# Mutating a nanobody against N-(5'-phosphoribosyl)anthranilate isomerase

The starting design is a 122-residue nanobody that sits against a largely helical surface of N-(5'-phosphoribosyl)anthranilate isomerase from Alphaproteobacteria. All structures and mutation effects here come from computation, not experiment.

Target sequence: MENLPPNHSPEAFLADVFGTRLVRDGKVLRRSARDIERYFGKEVFVEEVYRRGFRAIENAGQIIVFCNRDPVRILRPKSASYSRHDI

Starting nanobody: QVQLQESGGGLVQPGGSLRLSCAASGFTGDNYYLYWVRQAPGEGREWVSVIRLINGKTYYADSVKGRFTIARDNVKNTLYLLMDSLKSDDTAVYYCAAMEVREDSTTLKFHWGQGTQVTVSS

Predicted complex (target, then binder):
Amino acid sequence: MENLPPNHSPEAFLADVFGTRLVRDGKVLRRSARDIERYFGKEVFVEEVYRRGFRAIENAGQIIVFCNRDPVRILRPKSASYSRHDI
Amino acid sequence: QVQLQESGGGLVQPGGSLRLSCAASGFTGDNYYLYWVRQAPGEGREWVSVIRLINGKTYYADSVKGRFTIARDNVKNTLYLLMDSLKSDDTAVYYCAAMEVREDSTTLKFHWGQGTQVTVSS
């Protein structure tokens, strides 16, 4: 890799995302959406996430990758009848 | 082993066209993404276009959509980038690259060519 710092090569970035112990242990990763677009293209990256059976979400310029095959659920509070407290 | 050799770079005026070629050999199967990636002076590398070897699906960065076309000649094992409507900010070294998709989830590997210079100036 010409002129790139050792830790910022496209190959090192890929290994950091998919080759980590966190990936092997079914953990959660957070990465910059801009870096993913720059090095891979977001569409290709998402295809590789899905090919592994993983899921990803994007929020505030970050991509969160869930490195396991379990579904992701968006949690919401249960409805509450607390209208007298209109805060 | 995968070998990639770019050619076709040069000096062109704004609004002009170029065709880059990449002679590509040594693939082990068809699980590759073939990239054009560019690096402008003082910048990091950025993807330009991709074709998936197994199914021919193509992808383009927003900055080049509608102006660049990626294509592959599977008889000659040659990857092309047709560049039209060139602008000064397209000036860069253009690399051909192959991202090998491995079956296990722990490894990815890029193979890189040496690069070809494209200069767009009036």
């Amino acid at each position: 890799m010409e002129n790139l710092p050792p830790n910022h090569s496209p190959e090192a970035f890929l290994a950091d995302v998919f080759g980590t112990r966190l990936v092997r242990d079914g953990k959660v990763l957070r990465r910059s959406a801009r870096d993913i677009e720059r090095y891979f293209g977001k569409e290709v990256f998402v295809e590789e996430v899905y090919r592994r059976g993983f899921r990803a979400i994007e929020n505030a310029g970050q991509i969160i990758v869930f490195c396991n095959r379990d579904p992701v659920r968006i949690l919401r509070p249960k409805s509450a009848s607390y209208s007298r407290h209109d805060i | 082993q995968v070998q990639l050799q770019e050619s076709g770079g040069g000096l062109v005026q704004p609004g002009g066209s170029l065709r880059l070629s990449c002679a590509a050999s040594g693939f082990t199967g068809d699980n590759y993404y073939l990239y054009w990636v560019r690096q402008a002076p003082g910048e990091g590398r950025e993807w330009v276009s991709v074709i998936r070897l197994i199914n021919g699906k193509t992808y383009y960065a927003d900055s080049v959509k509608g102006r660049f076309t990626i294509a592959r000649d599977n008889v000659k094992n040659t990857l092309y980038l047709l560049m039209d409507s060139l602008k000064s900010d397209d000036t860069a070294v253009y690399y051909c690259a192959a991202m090998e998709v491995r079956e296990d989830s722990t490894t990815l590997k890029f193979h890189w060519g040496q690069g070809t210079q494209v200069t767009v100036s009036s």

Numbering runs sequentially along each chain rather than by an antibody scheme. The binder's Tyr35 (CDR1), Trp47 (framework) and Met99 (CDR3) gather around target Phe40. Its Tyr33 (CDR1), Lys57 and Tyr59 (both CDR2) meet an acidic stretch formed by target Glu43, Glu47 and Glu48, while CDR3 also reaches target Leu14 and Arg51. This design begins as the current lead.

## Met99Glu

How does Met99Glu change affinity for the target? It is predicted to lower it greatly. The methionine rests against target Phe40, and the mutant has no reliable pose. Burying a charge beside that hydrophobic ring is probably costly.

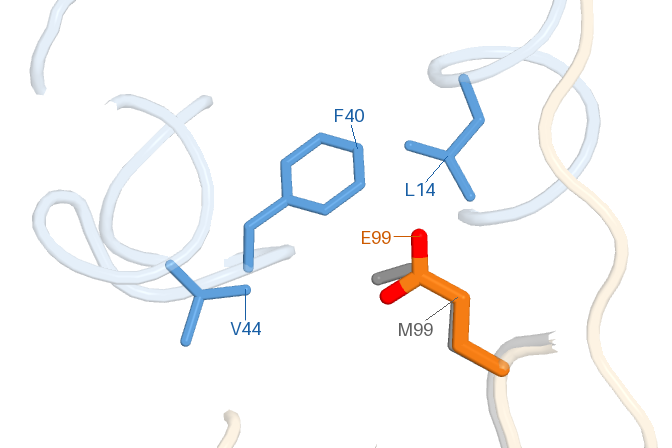
Met99Glu laid onto the lead's pose, with the old side chain gray, the new one orange, and target Leu14, Phe40 and Val44 blue. Dashes in these pictures mark polar contacts in a single prediction; the text goes by what most predictions agree on, which may be fewer bonds.

## Glu103Ala, Ser105Leu and Phe110Ile

Will these CDR3 mutations let the binder engage the target more strongly? No, less strongly, by prediction. Binder Glu103 and Ser105 only graze the target, whereas Phe110 lies against target Leu14. Losing the ring may matter, but without a dependable pose or separate mutants, the cause stays open.

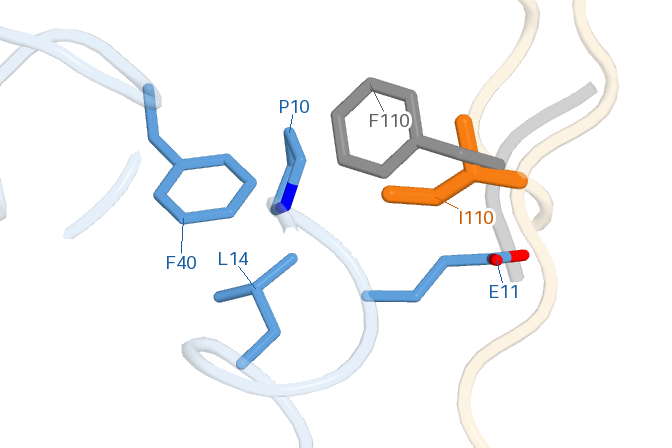
Phe110Ile with target Pro10, Glu11, Leu14 and Phe40.

## Arg102Tyr, Glu103Phe and Ser105Ile

Does this CDR3 trio strengthen binding? No, predicted binding gets weaker. Binder Arg102 hydrogen-bonds to target Arg51 through its backbone, and the other two make only glancing contact. The mutant cannot be placed confidently; perhaps hydrophobic groups suit this polar edge poorly.

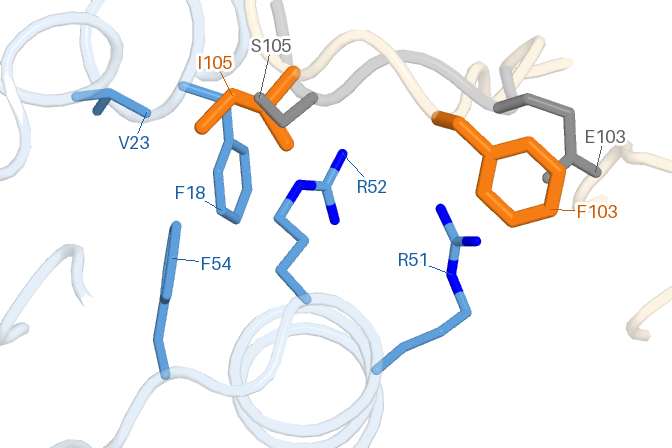
Ser105Ile and Glu103Phe with target Phe18, Arg51 and Arg52.

## Thr106Trp

Is the Thr106Trp variant a stronger binder? No, it is expected to bind about as well. This CDR3 position trades contact with target Arg24 for target Val23 and Phe54, apparently an even exchange. The mutation is not kept.

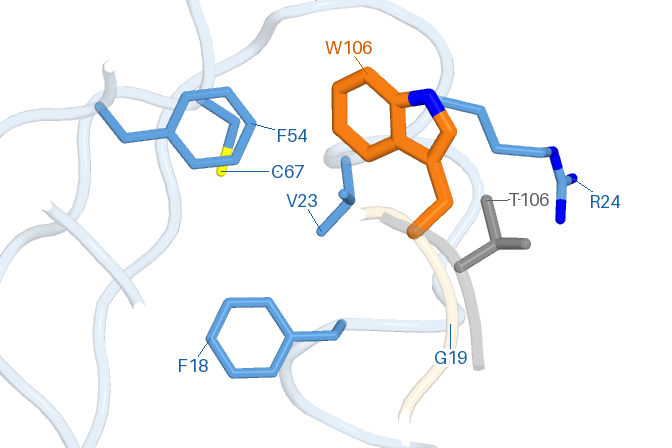
Thr106Trp with target Val23, Arg24 and Phe54.

## Tyr33Arg

What does Tyr33Arg do to affinity? Computed affinity falls sharply. The tyrosine lies against target Val44 and Glu48 and hydrogen-bonds to target Glu47 and Glu48. Arginine complements their charge yet yields no convincing pose, suggesting that the ring's fit matters more.

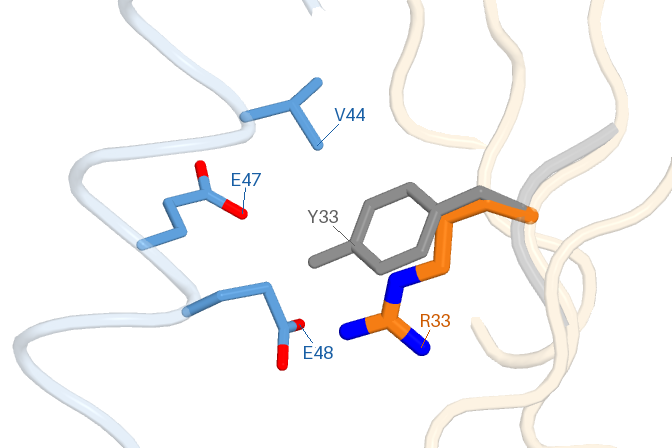
Tyr33Arg laid onto the lead's pose, with target Val44, Glu47 and Glu48.

## Glu103Ser, Thr107Ile and Lys109Tyr

Will the binder hold more strongly with these CDR3 mutations? No, about as strongly in the model. Ser103 brushes target Arg51, as the glutamate does, along with target Arg52. Binder positions 107 and 109 make no lasting contact before or after, and the current lead stays.

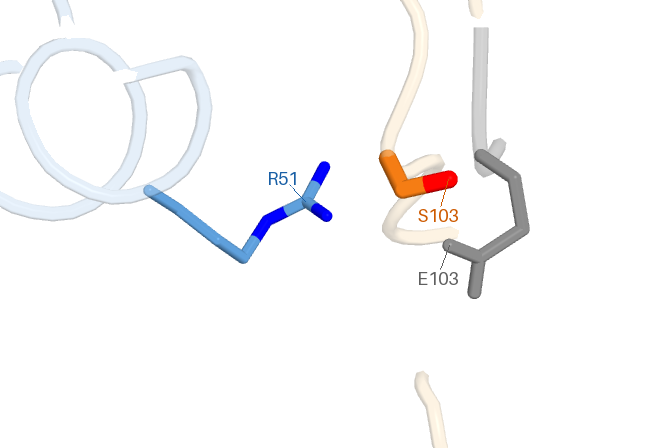
Glu103Ser with target Arg51.

## Asn55Asp, Thr107Ile and Lys109Tyr

Does this combination strengthen binding? No, predicted binding stays about the same. Binder positions 55 (CDR2) and 109 still lack steady contacts, and Ile107 just grazes target Phe18. A salt bridge appears between binder Arg52 and target Glu47 without evident net benefit, so these mutations are dropped.

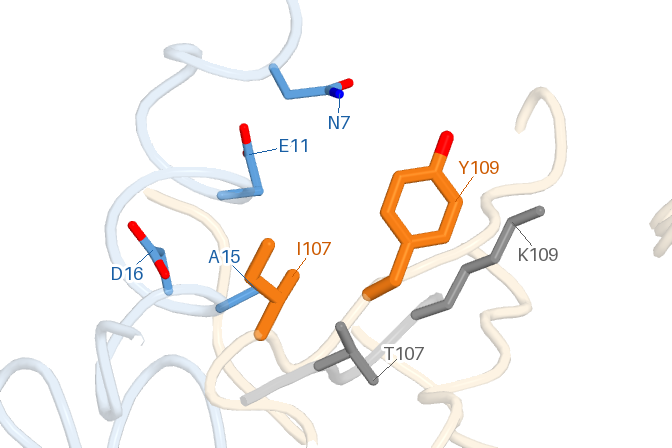
Thr107Ile and Lys109Tyr with target Asn7, Glu11, Ala15 and Asp16.

## Phe110Trp

Is the Phe110Trp variant a stronger binder? Yes, it is predicted to be stronger. Tryptophan keeps the contact with target Leu14 and adds target Phe40, although binder Leu108 loses its own hold on that leucine. The larger ring plausibly covers this hydrophobic patch better. This design becomes the current lead.

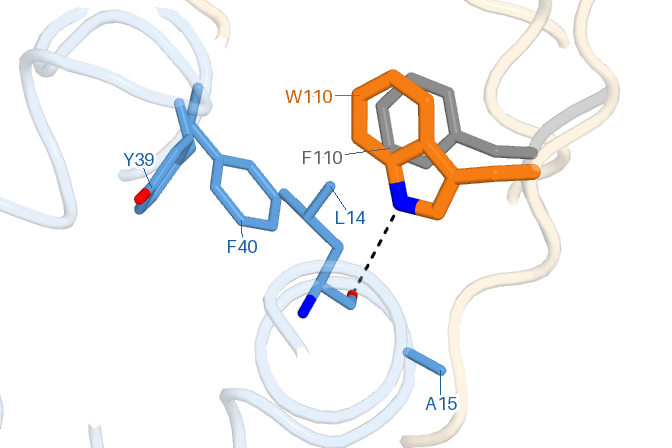
Phe110Trp with target Leu14, Ala15, Tyr39 and Phe40.

## Val101Asn

How does Val101Asn change affinity? It is expected to lower it greatly. This CDR3 valine leans on target Glu48. Asparagine instead hydrogen-bonds to target Glu48 and Arg51, and binder Glu103 gains a salt bridge to the latter. These gains do not explain the loss, though new polar bonds may not repay the cost of shedding water.

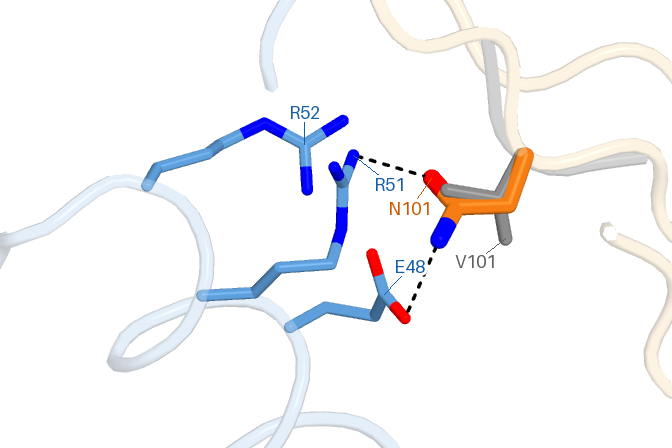
Val101Asn with target Glu48, Arg51 and Arg52.

## Val101Arg, Thr106Pro and Thr107Glu

Will these CDR3 mutations make the binder engage more strongly? No, modelled binding is weaker. Arg101 replaces valine's packing with a salt bridge to target Glu48, but also lies against the like-charged target Arg51. Pro106 turns glancing contacts into packing with target Thr20 and a backbone hydrogen bond to target Arg52, while Glu107 hardly touches the target. Proline may constrain the loop unfavorably, but its effect is not isolated.

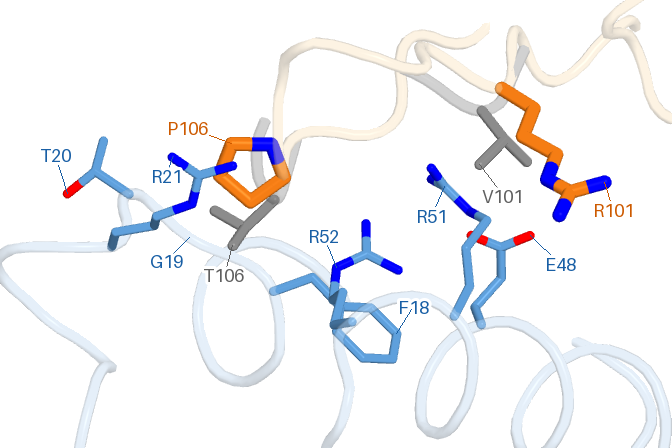
Thr106Pro and Val101Arg with target Thr20, Glu48, Arg51 and Arg52.

## Val101Arg, Asp104Gly and Thr107Glu

Does this set strengthen binding? Yes, it strengthens predicted binding. Arg101 again pairs with target Glu48 beside target Arg51. Binder position 104 has no steady contact either way, and position 107 moves from skimming target Ala15 to skimming target Arg51.

The pose shifts, bringing the binder's framework residues Glu43, Gly44 and Glu46 onto target Asn3, Pro5 and Leu4, respectively. Binder Tyr35 and Trp47 each lose a hydrogen bond to the target backbone. The previous design shares Arg101 and Glu107, so the difference lies in gaining Gly104, keeping Thr106, or both, perhaps through loop flexibility. All three mutations join Trp110 in the current lead.

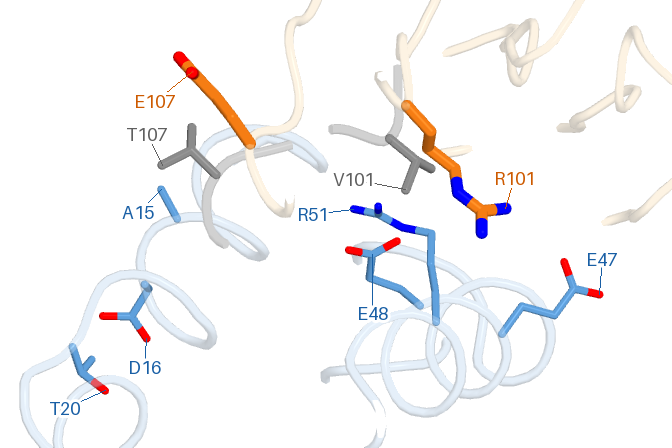
Val101Arg and Thr107Glu with target Ala15, Glu48 and Arg51.

## Tyr33Asn, Met99Val and Arg102Asn

Is this variant a stronger binder? No, it is computed to be far weaker. Asn33 loses tyrosine's hydrogen bond to target Glu47 and scarcely reaches target Val44. Val99 gives up methionine's light hydrophobic contacts, and position 102 remains marginal. The framework also releases the target's N-terminal loop, so several losses may contribute.

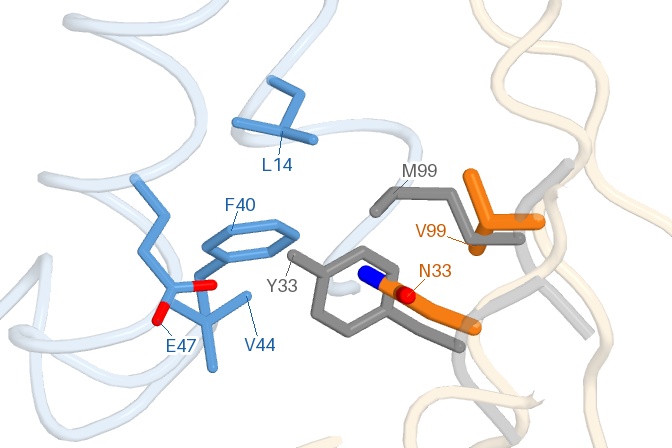
Tyr33Asn and Met99Val with target Leu14, Phe40, Val44 and Glu47.

## Tyr35Ala, Arg101Glu and Trp110Asn

How do these mutations change affinity? Predicted affinity drops steeply, and no trustworthy pose emerges. Two rings that contact target Phe40 disappear, and an acid replaces the salt-bridge partner of target Glu48. Any of these could do harm.

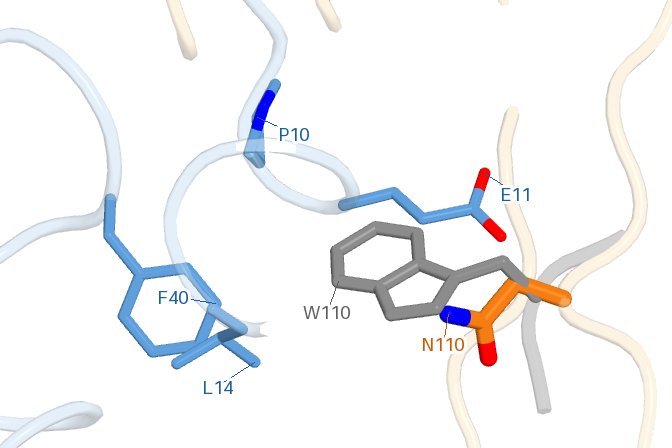
Trp110Asn laid onto the lead's pose, with target Pro10, Glu11, Leu14 and Phe40.

## Lys57Arg, Met99Ile and Leu108Arg

Will this trio tighten the binder's grip? No, it is expected to bind far less strongly. In the current lead, Lys57 pairs with target Glu47, Met99 lightly touches the hydrophobic patch, and Leu108 in CDR3 rests on target Glu48. Altered shapes or added charge may disrupt that fit, but there is no reliable pose to check.

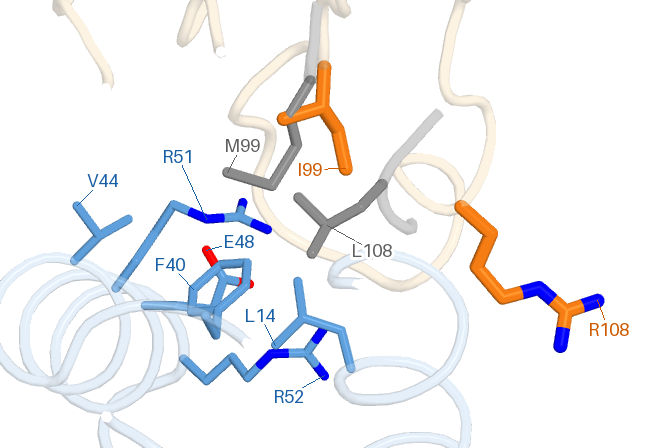
Leu108Arg and Met99Ile laid onto the lead's pose, with target Phe40, Glu48, Arg51 and Arg52.

## Arg101Thr

Does Arg101Thr strengthen binding? No, modelled binding gets much weaker. Threonine hydrogen-bonds to target Glu48 and Arg51 but cannot form arginine's salt bridge. The pose shifts, and framework contacts with target Asn3 and Pro10 vanish. As with asparagine, a short polar side chain seems a poor match here.

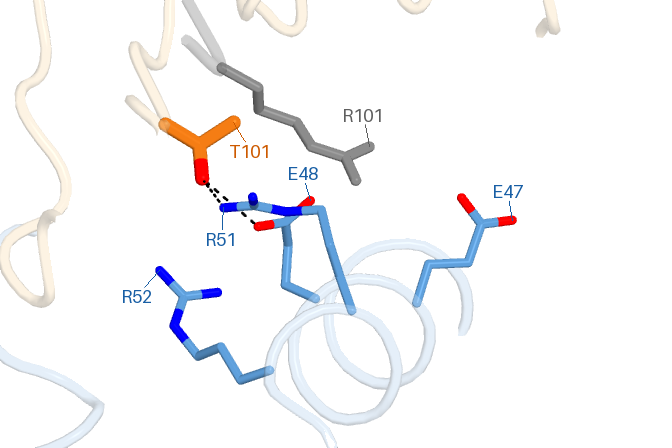
Arg101Thr with target Glu47, Glu48, Arg51 and Arg52.

## Glu107Gln

Is the Glu107Gln variant a stronger binder? No, it is predicted to be much weaker. Glutamate only brushes target Arg51, and glutamine only brushes target Ala15 and Gly19, so direct contacts explain little. The binder shifts and loses framework contacts with target Asn3, Pro5 and Pro10, suggesting that the charge helps maintain the pose.

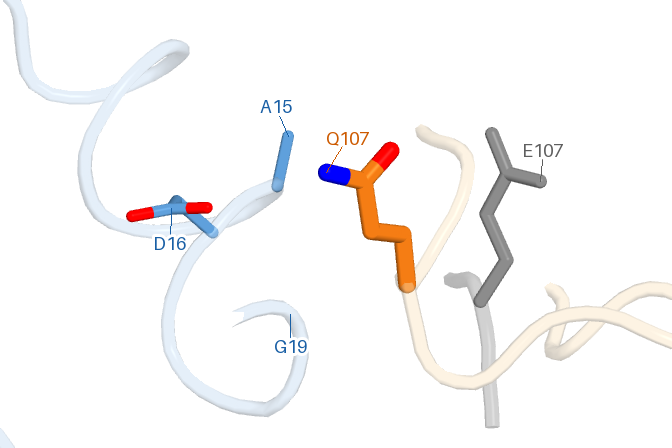
Glu107Gln, with the old binder laid onto the new pose, near target Ala15, Asp16 and Gly19.

## Tyr35Val, Lys57Asp and Met99Phe

How does this combination change affinity? Computed affinity falls greatly, and the binder finds no dependable placement. Val35 removes a ring from target Phe40, Asp57 may repel target Glu47 where lysine attracts it, and Phe99 may crowd the hydrophobic patch. Their separate effects are unknown.

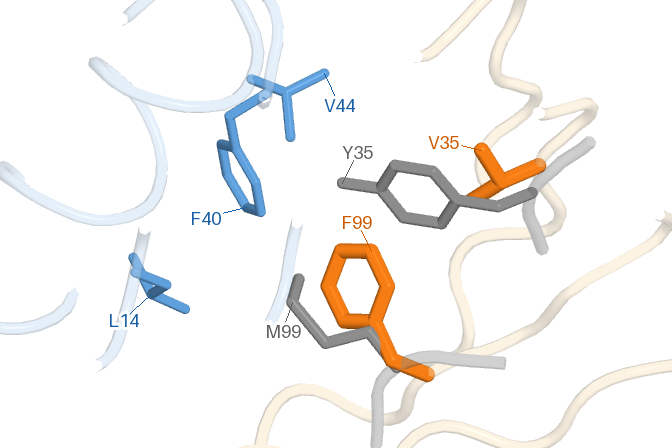
Met99Phe and Tyr35Val with target Leu14, Phe40 and Val44.

## The resulting design and what the target wants

The best design overall carries Val101Arg, Asp104Gly, Thr107Glu and Phe110Trp. It is predicted to bind far better than the start, with moderate confidence in its modelled interface.

Final sequence: QVQLQESGGGLVQPGGSLRLSCAASGFTGDNYYLYWVRQAPGEGREWVSVIRLINGKTYYADSVKGRFTIARDNVKNTLYLLMDSLKSDDTAVYYCAAMERREGSTELKWHWGQGTQVTVSS

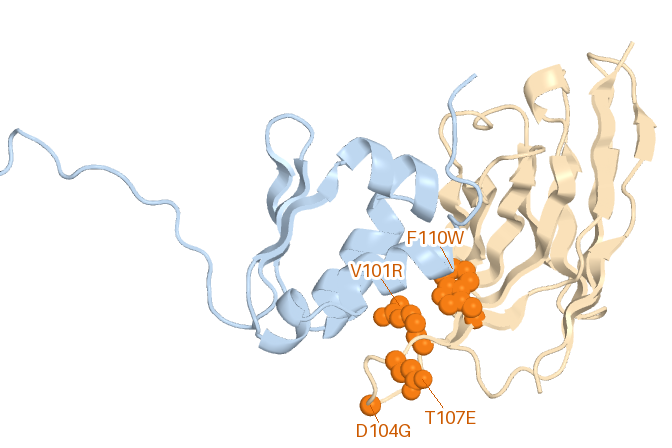
The final complex, with the target pale blue, the binder pale orange and the mutated side chains as orange spheres.

The predictions favor aromatic cover around target Phe40 from binder Tyr35, Trp47 and Trp110, the last also reaching target Pro10 and Leu14. Along the acidic helix, they favor keeping binder Tyr33 and Tyr59 for packing and hydrogen bonds, binder Arg52 and Lys57 opposite target Glu47, and binder Arg101 opposite target Glu48. Support for binder Trp47, Arg52 and Tyr59 comes from contacts alone.

They also favor a CDR3 with Met99, Gly104, Thr106 and negatively charged Glu107, a combination that accompanies framework contact with the target's N-terminal loop. They argue against glutamate at binder position 99, arginine at 33, short polar residues at 101 and glutamine at 107, and show no gain from extra hydrophobic bulk at the loosely contacting edge of CDR3.